# Binding a charged helix on a Hyphomicrobiales response regulator

The site on this response regulator from Hyphomicrobiales posed a mixed chemical problem. Leucine, isoleucine and tyrosine side chains lay along a helical stretch among several acidic residues and an arginine. A binder had to cover nonpolar surface without stranding the neighbouring charges away from water or a partner.

Target sequence: MTSFGPPATSANGSDTGAADRAGRAAGGGRPTRILIVEDEYLIALDVENRLLDAGFEVIGIAVTASEAISMAVSGSPDLAIMDIRLADRTDGVQAAIELFAMLGVRSIFASAHADDRTRERAAAASPIGWLQKPYSAEALINLIRQHLE

Starting 93-residue minibinder: SFEALVEQGQRLYNEAERRLGGKDPERMKAADRLKARAELITEIIDRLAREFREKTSPGSEDYERELAKYEAKRARFVQAFEDIVDEFEEILN

Modelled complex:
């Protein structure tokens, strides 16, 4: 039972399970700590599983903007996965702006479609990147790894 | 079994459609949301099973470890489906 070729070059002492080091920053010894902000809890659980499998730590799942801010204050995540459309009343772009302004926490945005106005407004959050829903775990993990290199 | 749970959810949705369709739009909207979430769980469980089968097979050295990991992930979504069934029953009360 051999694994496929190596994943993106993250820190690796071994290429057999190259994905097992995806969660560690180069030169760092601890897993990257991620906050998931997603109001569909089933999607958030699935994303959590994929991030844990990749060696990341998940500090929590927030379903509203205020919960995301509270968890970030108490949990000190390294980054957030931010769904732009949280519930029918919660603005993920605004939440990401507040996370960055208050805590220096940057976000990867997930969206089915983001027009130019939305992307322009989101610039204030200093986004790590964007994922179009539906996105693969590989795309998410690659974007995180790319940011950490 | 999860198959039996899916059948139960389908029966409850069909009953909700019969009793609430055209009569109680708010409750029917809630039932439609539950149906959508149940379908999402089914898709996730199917994908977990495919990924498990692609990763290992009976007789492999890592089979029991990978089976336990797969079962732990699956159990979270089976529990979520059970909760949906309970919510369907509440809508129909």
């Amino acid at each position: 039972m051999t694994s496929f070729g190596p994943p993106a070059t993250s820190a690796n002492g071994s290429d057999t399970g190259a994905a097992d080091r995806a969660g560690r920053a180069a030169g760092g010894g601890r897993p990257t700590r991620i906050l998931i902000v997603e109001d569909e809890y089933l999607i958030a659980l699935d994303v959590e599983n994929r991030l844990l499998d990749a060696g990341f730590e998940v500090i929590g799942i927030a379903v509203t903007a205020s919960e995301a801010i509270s968890m970030a204050v108490s949990g000190s995540p390294d980054l957030a996965i931010m769904d732009i459309r949280l519930a029918d009343r919660t603005d993920g772009v605004q939440a990401a702006i507040e996370l960055f302004a208050m805590l220096g926490v940057r976000s990867i945005f997930a969206s089915a479609h983001a027009d130019d106005r939305t992307r322009e407004r989101a610039a204030a959050a200093s986004p790590i990147g964007w994922l179009q829903k539906p996105y693969s775990a590989e795309a998410l993990i690659n974007l995180i790894r790319q940011h950490l290199e | 079994s999860f198959e039996a749970l899916v059948e139960q959810g389908q029966r409850l949705y069909n009953e909700a459609e019969r009793r609430l369709g055209g009569k109680d739009p708010e409750r029917m909207k809630a039932a439609d949301r539950l149906k959508a979430r149940a379908e999402l769980i089914t898709e996730i469980i199917d994908r977990l099973a495919r990924e498990f089968r692609e990763k290992t097979s009976p007789g492999s050295e890592d089979y029991e470890r990978e089976l336990a990991k797969y079962e732990a992930k699956r159990a979270r979504f089976v529990q979520a489906f059970e909760d949906i069934v309970d919510e369907f029953e509440e809508i129909l009360n």

All structures and outcomes here reflect a computed view of the interface, and none was measured in a laboratory. Each candidate was made from, and compared with, the best design so far, called the parent. Every edit was to the binder, which met the target through its helices 2 and 3.

## The centre of the site, around target L42 and D46

The first candidate combined R47H and F77L, and its predicted binding was much weaker. In the parent, R47 on helix 2 formed a salt bridge with target D46 and lay against target R50 despite their like charges. F77 on helix 3 covered target L42, L45 and D46. The candidate could not be placed reliably, perhaps because histidine is shorter than arginine and mostly neutral, while leucine offers less surface than a ring.

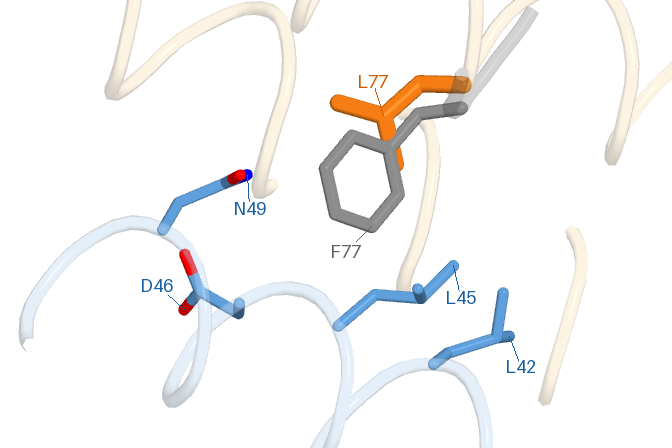
F77L on the parent's pose, with the old side chain gray, the new one orange and target L42, L45, D46 and N49 blue. Each close-up shows one of several predicted models, with close polar atoms joined by dashes; a bond that most other predictions lack is treated as absent in the text.

A36S with E61P left predicted binding about the same, and the parent was retained. Neither binder position, 36 in helix 2 or 61 in a loop, held a steady contact with the target before or after, although the pose shifted.

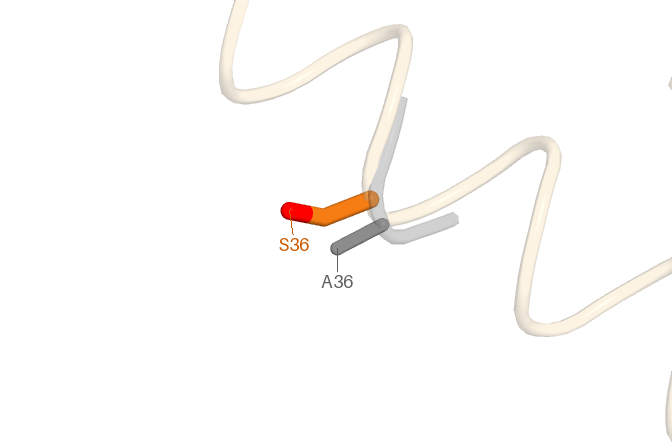
A36S, with no target residue near enough to draw.

Pairing R37Q with F77Y also made little difference to predicted binding, and neither edit was kept. Binder R37 on helix 2 had formed a salt bridge with target E40 and rested on L42, whereas glutamine only grazed them. Binder Y77 gave up target L42, stayed against L45 and D46, and hydrogen-bonded to D46 and N49. In the shifted pose, binder R33 paired with target E40, while binder A80 and I84 reached target Y41 and L42, respectively. The salt bridge from binder E51 to target R50 was lost. Gains and losses plausibly cancelled.

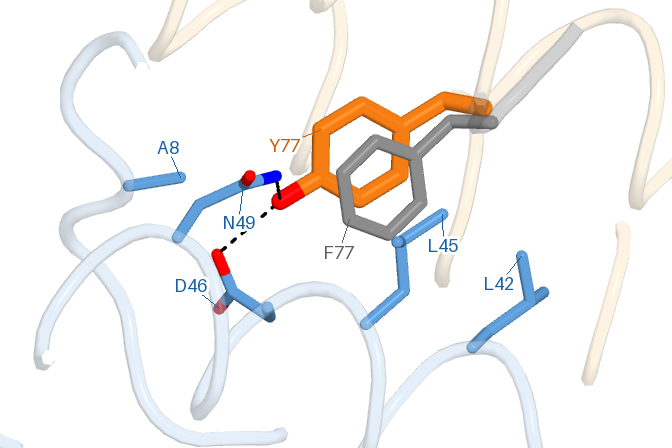
F77Y in the candidate's pose, near target L42, L45, D46 and N49.

I41V and R47K, both in helix 2, were predicted to destabilize the complex severely. The parent's I41 had touched target L42, and its R47 had paired with target D46. No dependable pose remained. Lysine preserves the positive charge, so arginine's reach and forked hydrogen-bonding group may have mattered, though the smaller valine could also have contributed.

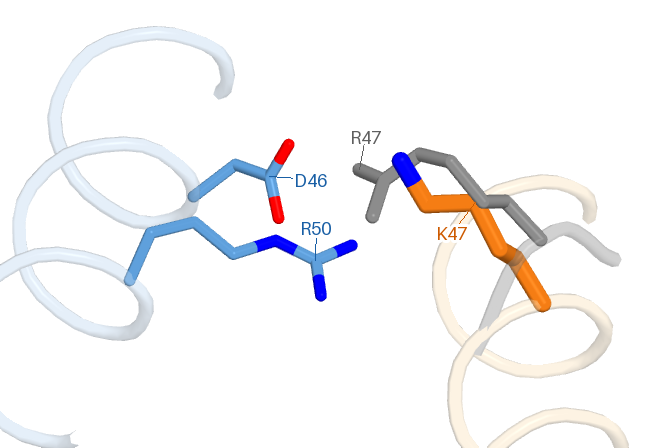
R47K beside target D46 and R50.

With F77W and A80G in helix 3, predicted binding fell sharply. Binder F77 had sat against target L42, L45 and D46, while binder A80 only brushed L42. The candidate's placement was uncertain. Tryptophan may have been too bulky for that space, and glycine tends to loosen a helix.

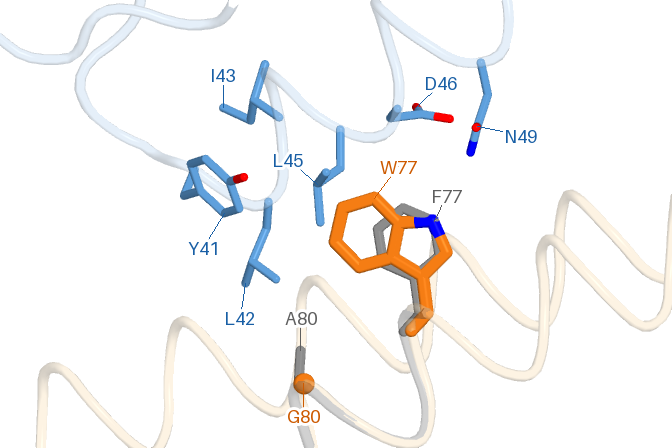
F77W and A80G on the parent's pose, with target Y41, L42, L45 and D46.

## The charged flanks and the supporting helices

The candidate carrying R37T and E51L had much weaker predicted binding. The edits removed the helix 2 charges that had paired with target E40 and R50, on opposite sides of the site, and no convincing pose emerged. Losing binder R37 had been tolerated in the R37Q candidate, so that salt bridge alone was an unlikely explanation.

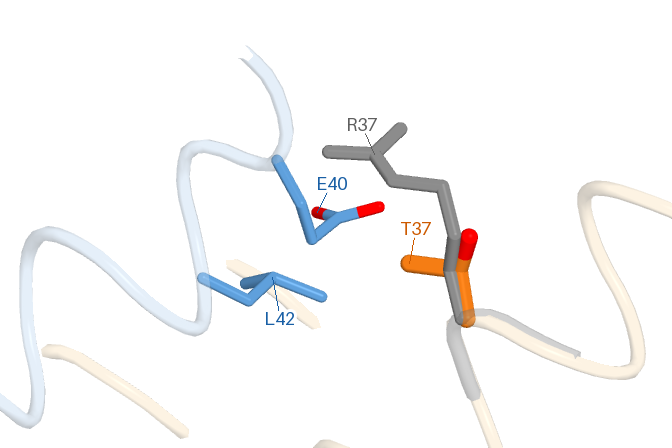
R37T on the parent's pose, next to target E40 and L42.

L40I plus R47S was predicted to destabilize the complex greatly. Binder L40 on helix 2 had lain across target L42 and I43, and binder R47 had bridged to target D46. The new contacts could not be established. Serine was probably too short to reach the aspartate, and isoleucine, which branches nearer the backbone than leucine, may have fitted the nonpolar patch less well.

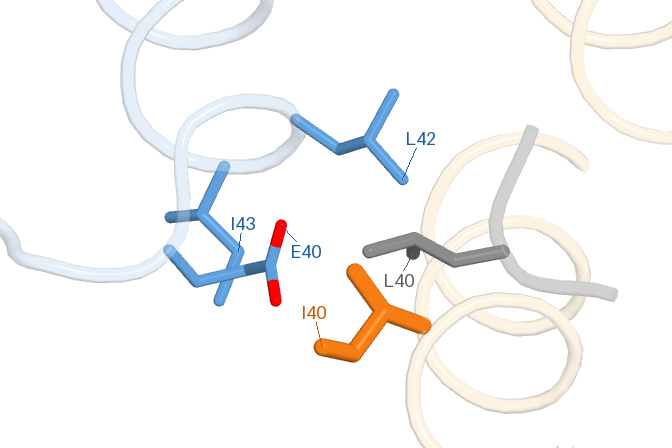
L40I among target E40, L42 and I43.

Predicted binding was weaker with R47I and K73P. Besides removing the binder's arginine opposite target D46, this pair replaced a helix 3 lysine that had leaned on target N49 and formed a salt bridge with D53. No pose was trustworthy. Neither new residue could pair with an acid, and proline may also have distorted the helix.

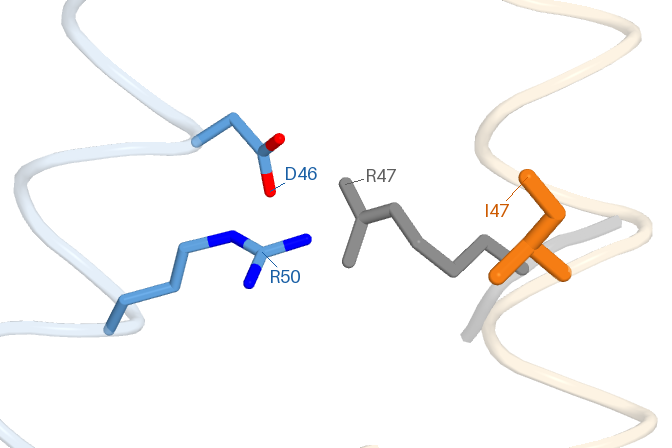
R47I on the parent's pose, facing target D46 and R50.

A36S together with E89L was predicted to stabilize the complex, and this candidate became the parent. The pose shifted, but neither binder position 36 nor position 89 in helix 3 touched the target steadily before or after, so their contacts did not explain the gain. A36S had brought no benefit alongside E61P, which hinted at a role for E89L without isolating it.

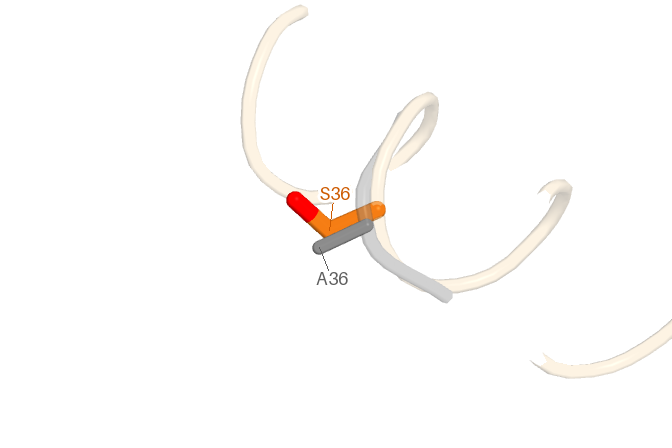
The A36S edit, with no target residue within drawing distance.

## Helices 2 and 3 along the target helix

I44Y and R47Q made predicted binding much weaker than that of the new parent. Binder I44 on helix 2 had nestled against target L42 and D46, next to the salt bridge from binder R47 to D46. The candidate had no well-defined placement. Tyrosine may have crowded the centre of the interface, while glutamine offered the aspartate no countercharge.

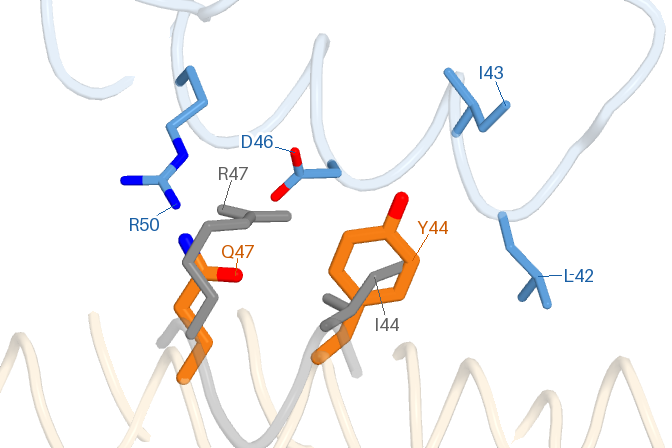
I44Y and R47Q with target L42, I43, D46 and R50.

For I41K with R76V, predicted binding was weaker. In the parent, I41 contacted target L42, and R76 on helix 3 formed a salt bridge with target E48 and a hydrogen bond to N49. The candidate adopted a different pose in which the positions traded partners: binder K41 paired with target E48, and binder V76 met target L42. Each side chain found suitable chemistry, but the overall arrangement was apparently poorer.

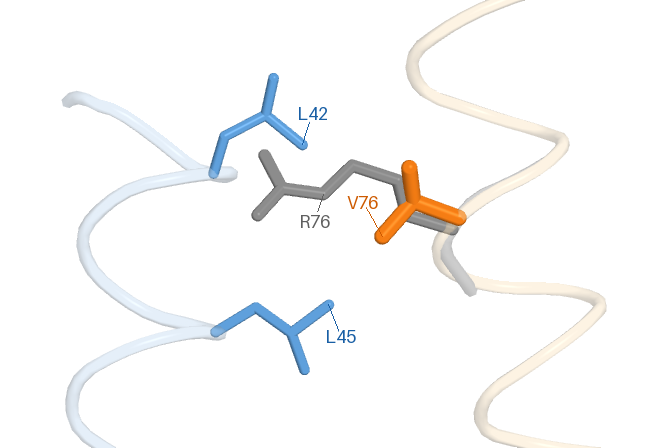
R76V in the candidate's pose, near target L42 and L45.

Combining L40I with K73L was predicted to destabilize the complex markedly. Binder L40 had contacted target E40, L42 and I43, and binder K73 had engaged target N49 and D53. No reliable pose was found. Leucine could not replace the lysine's salt bridge, and although both candidates containing L40I fared badly, each had also lost a positive charge at the interface.

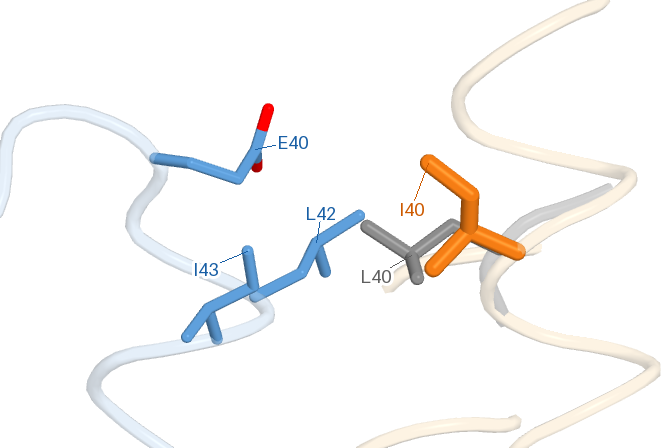
L40I on the parent's pose, beside target E40, L42 and I43.

R47T and E51W weakened predicted binding. The binder's salt bridges to target D46 and R50 disappeared, with T47 making no lasting contact and W51 settling against target D53. As the pose shifted, binder F77 reached target N49, binder A80 and I84 met target L42, and binder L40 left target E40. The added packing seemingly did not repay the lost charge pairing.

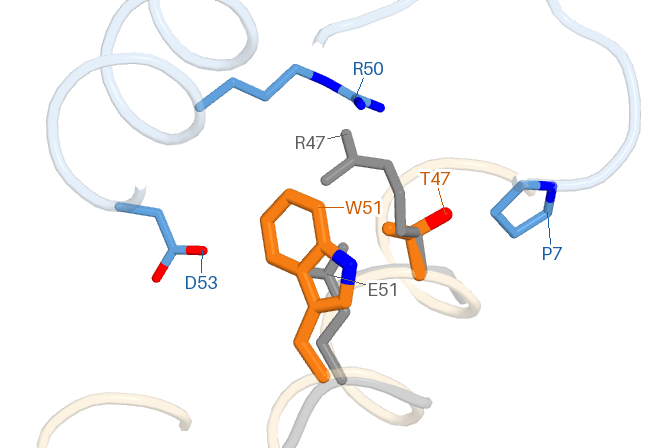
R47T and E51W in the candidate's pose, with target R50 and D53.

Much weaker predicted binding followed from E51V and F77L. The parent's E51 had paired with target R50, and its F77 had spanned target L42, L45 and D46. The candidate could not be positioned with any certainty. As with the earlier F77L pair, the result was consistent with a need for an aromatic ring, but a salt bridge was again removed at the same time.

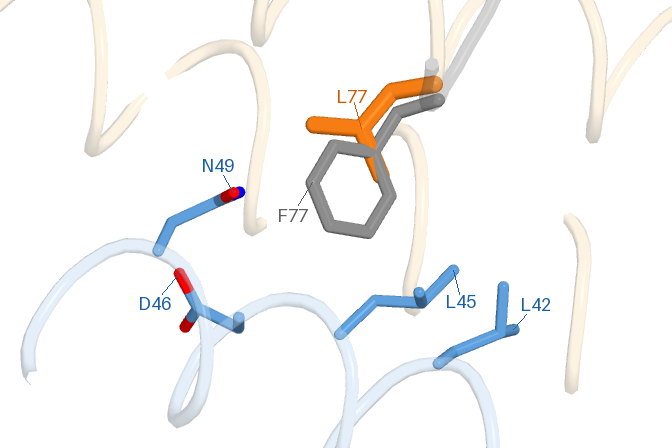
F77L on the parent's pose, against target L42, L45, D46 and N49.

## In and around the nonpolar patch

I41T with A75E gave much stronger predicted binding, and the candidate became the parent, retaining A36S and E89L. Binder I41 had rested on target L42, which the smaller, more polar threonine hardly reached. Position 75 in helix 3 had no steady target contact as either alanine or glutamate. The pose shifted and brought binder I84 onto target L42. The helices may have settled more favorably around that leucine, but the I84 contact had also appeared in candidates that did not improve. The contacts therefore left the size of the gain unexplained, and neither edit could be credited alone.

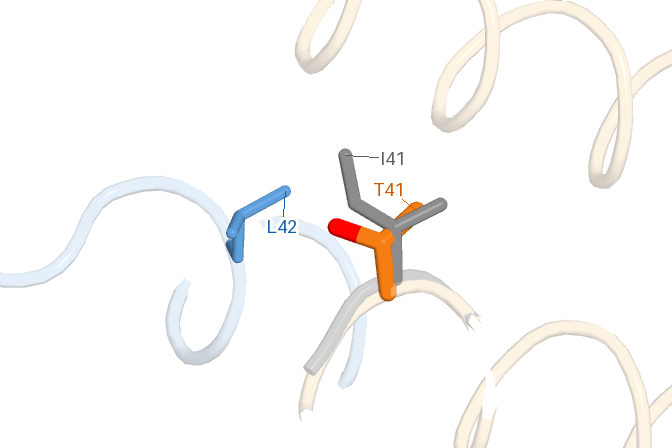
I41T next to target L42.

Predicted binding was essentially unchanged by E43N and E71Q, which were not carried forward. These binder positions, in helices 2 and 3 respectively, made no persistent target contact in either form. The pose moved, but neutralizing glutamates outside the contact surface seemed to matter little.

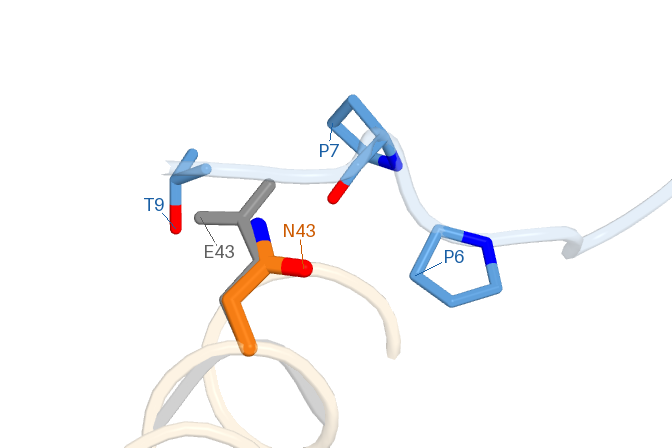
E43N in the candidate's pose, with target P6, P7 and T9.

R65M and F77K, both in helix 3, were predicted to destabilize the complex severely. Binder R65 had lacked a steady target contact, whereas binder F77 had covered target L42, L45 and D46. No credible pose resulted. Placing a flexible, charged lysine against the target's leucines was the likelier cause, although it was not tested alone.

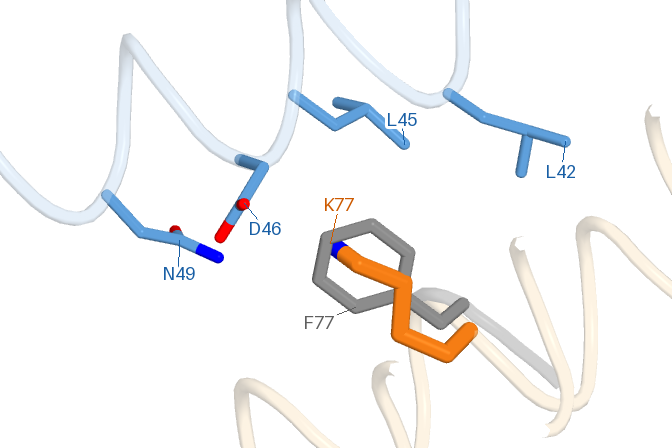
F77K on the parent's pose, near target L42, L45, D46 and N49.

With I44D and R76F, predicted binding became far weaker. Binder I44 had lain against target D46, and binder R76 had formed a salt bridge with target E48. The candidate's pose was unresolved. Aspartate would probably have been repelled by target D46, while phenylalanine could not balance the charge of E48.

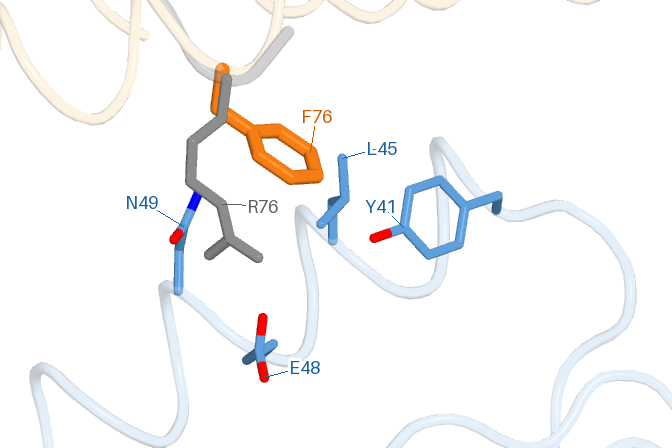
R76F on the parent's pose, with target Y41, L45, E48 and N49.

## The whole interface

The best design overall carried A36S, I41T, A75E and E89L. Its interface was modelled with confidence, and its predicted binding was much stronger than that of the starting design.

Final sequence: SFEALVEQGQRLYNEAERRLGGKDPERMKAADRLKSRAELTTEIIDRLAREFREKTSPGSEDYERELAKYEAKRERFVQAFEDIVDEFLEILN

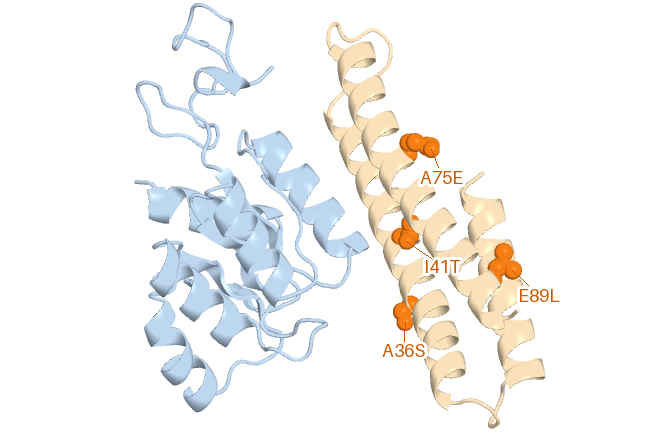
The final complex, with the target pale blue, the binder pale orange and side chains that differ from the start as orange spheres.

The predictions favored a nonpolar centre on the binder: L40 against target L42 and I43, I44 against target D46, I84 against target L42, and an aromatic ring at position 77 across target L42, L45 and D46. Phenylalanine served there, and tyrosine was tolerated alongside R37Q.

Around that centre, they favored long side chains of complementary charge. Binder R33 and R37 paired with target E40, binder R47 with target D46, binder R76 with target E48, binder K73 with target D53, and binder E51 with target R50. Every candidate that replaced R47 had weaker predicted binding, even the one with lysine.

Since edits always came in pairs, the lessons for single positions remained inferences. The predictions argued against trading the charged partners for nonpolar residues, placing leucine, tryptophan or lysine at binder position 77, placing tyrosine or aspartate at 44 or isoleucine at 40, and putting proline or glycine into the contact face of helix 3. They favored keeping the centre and its salt bridges intact while varying the binder's edge, such as position 41, and positions outside the contact surface.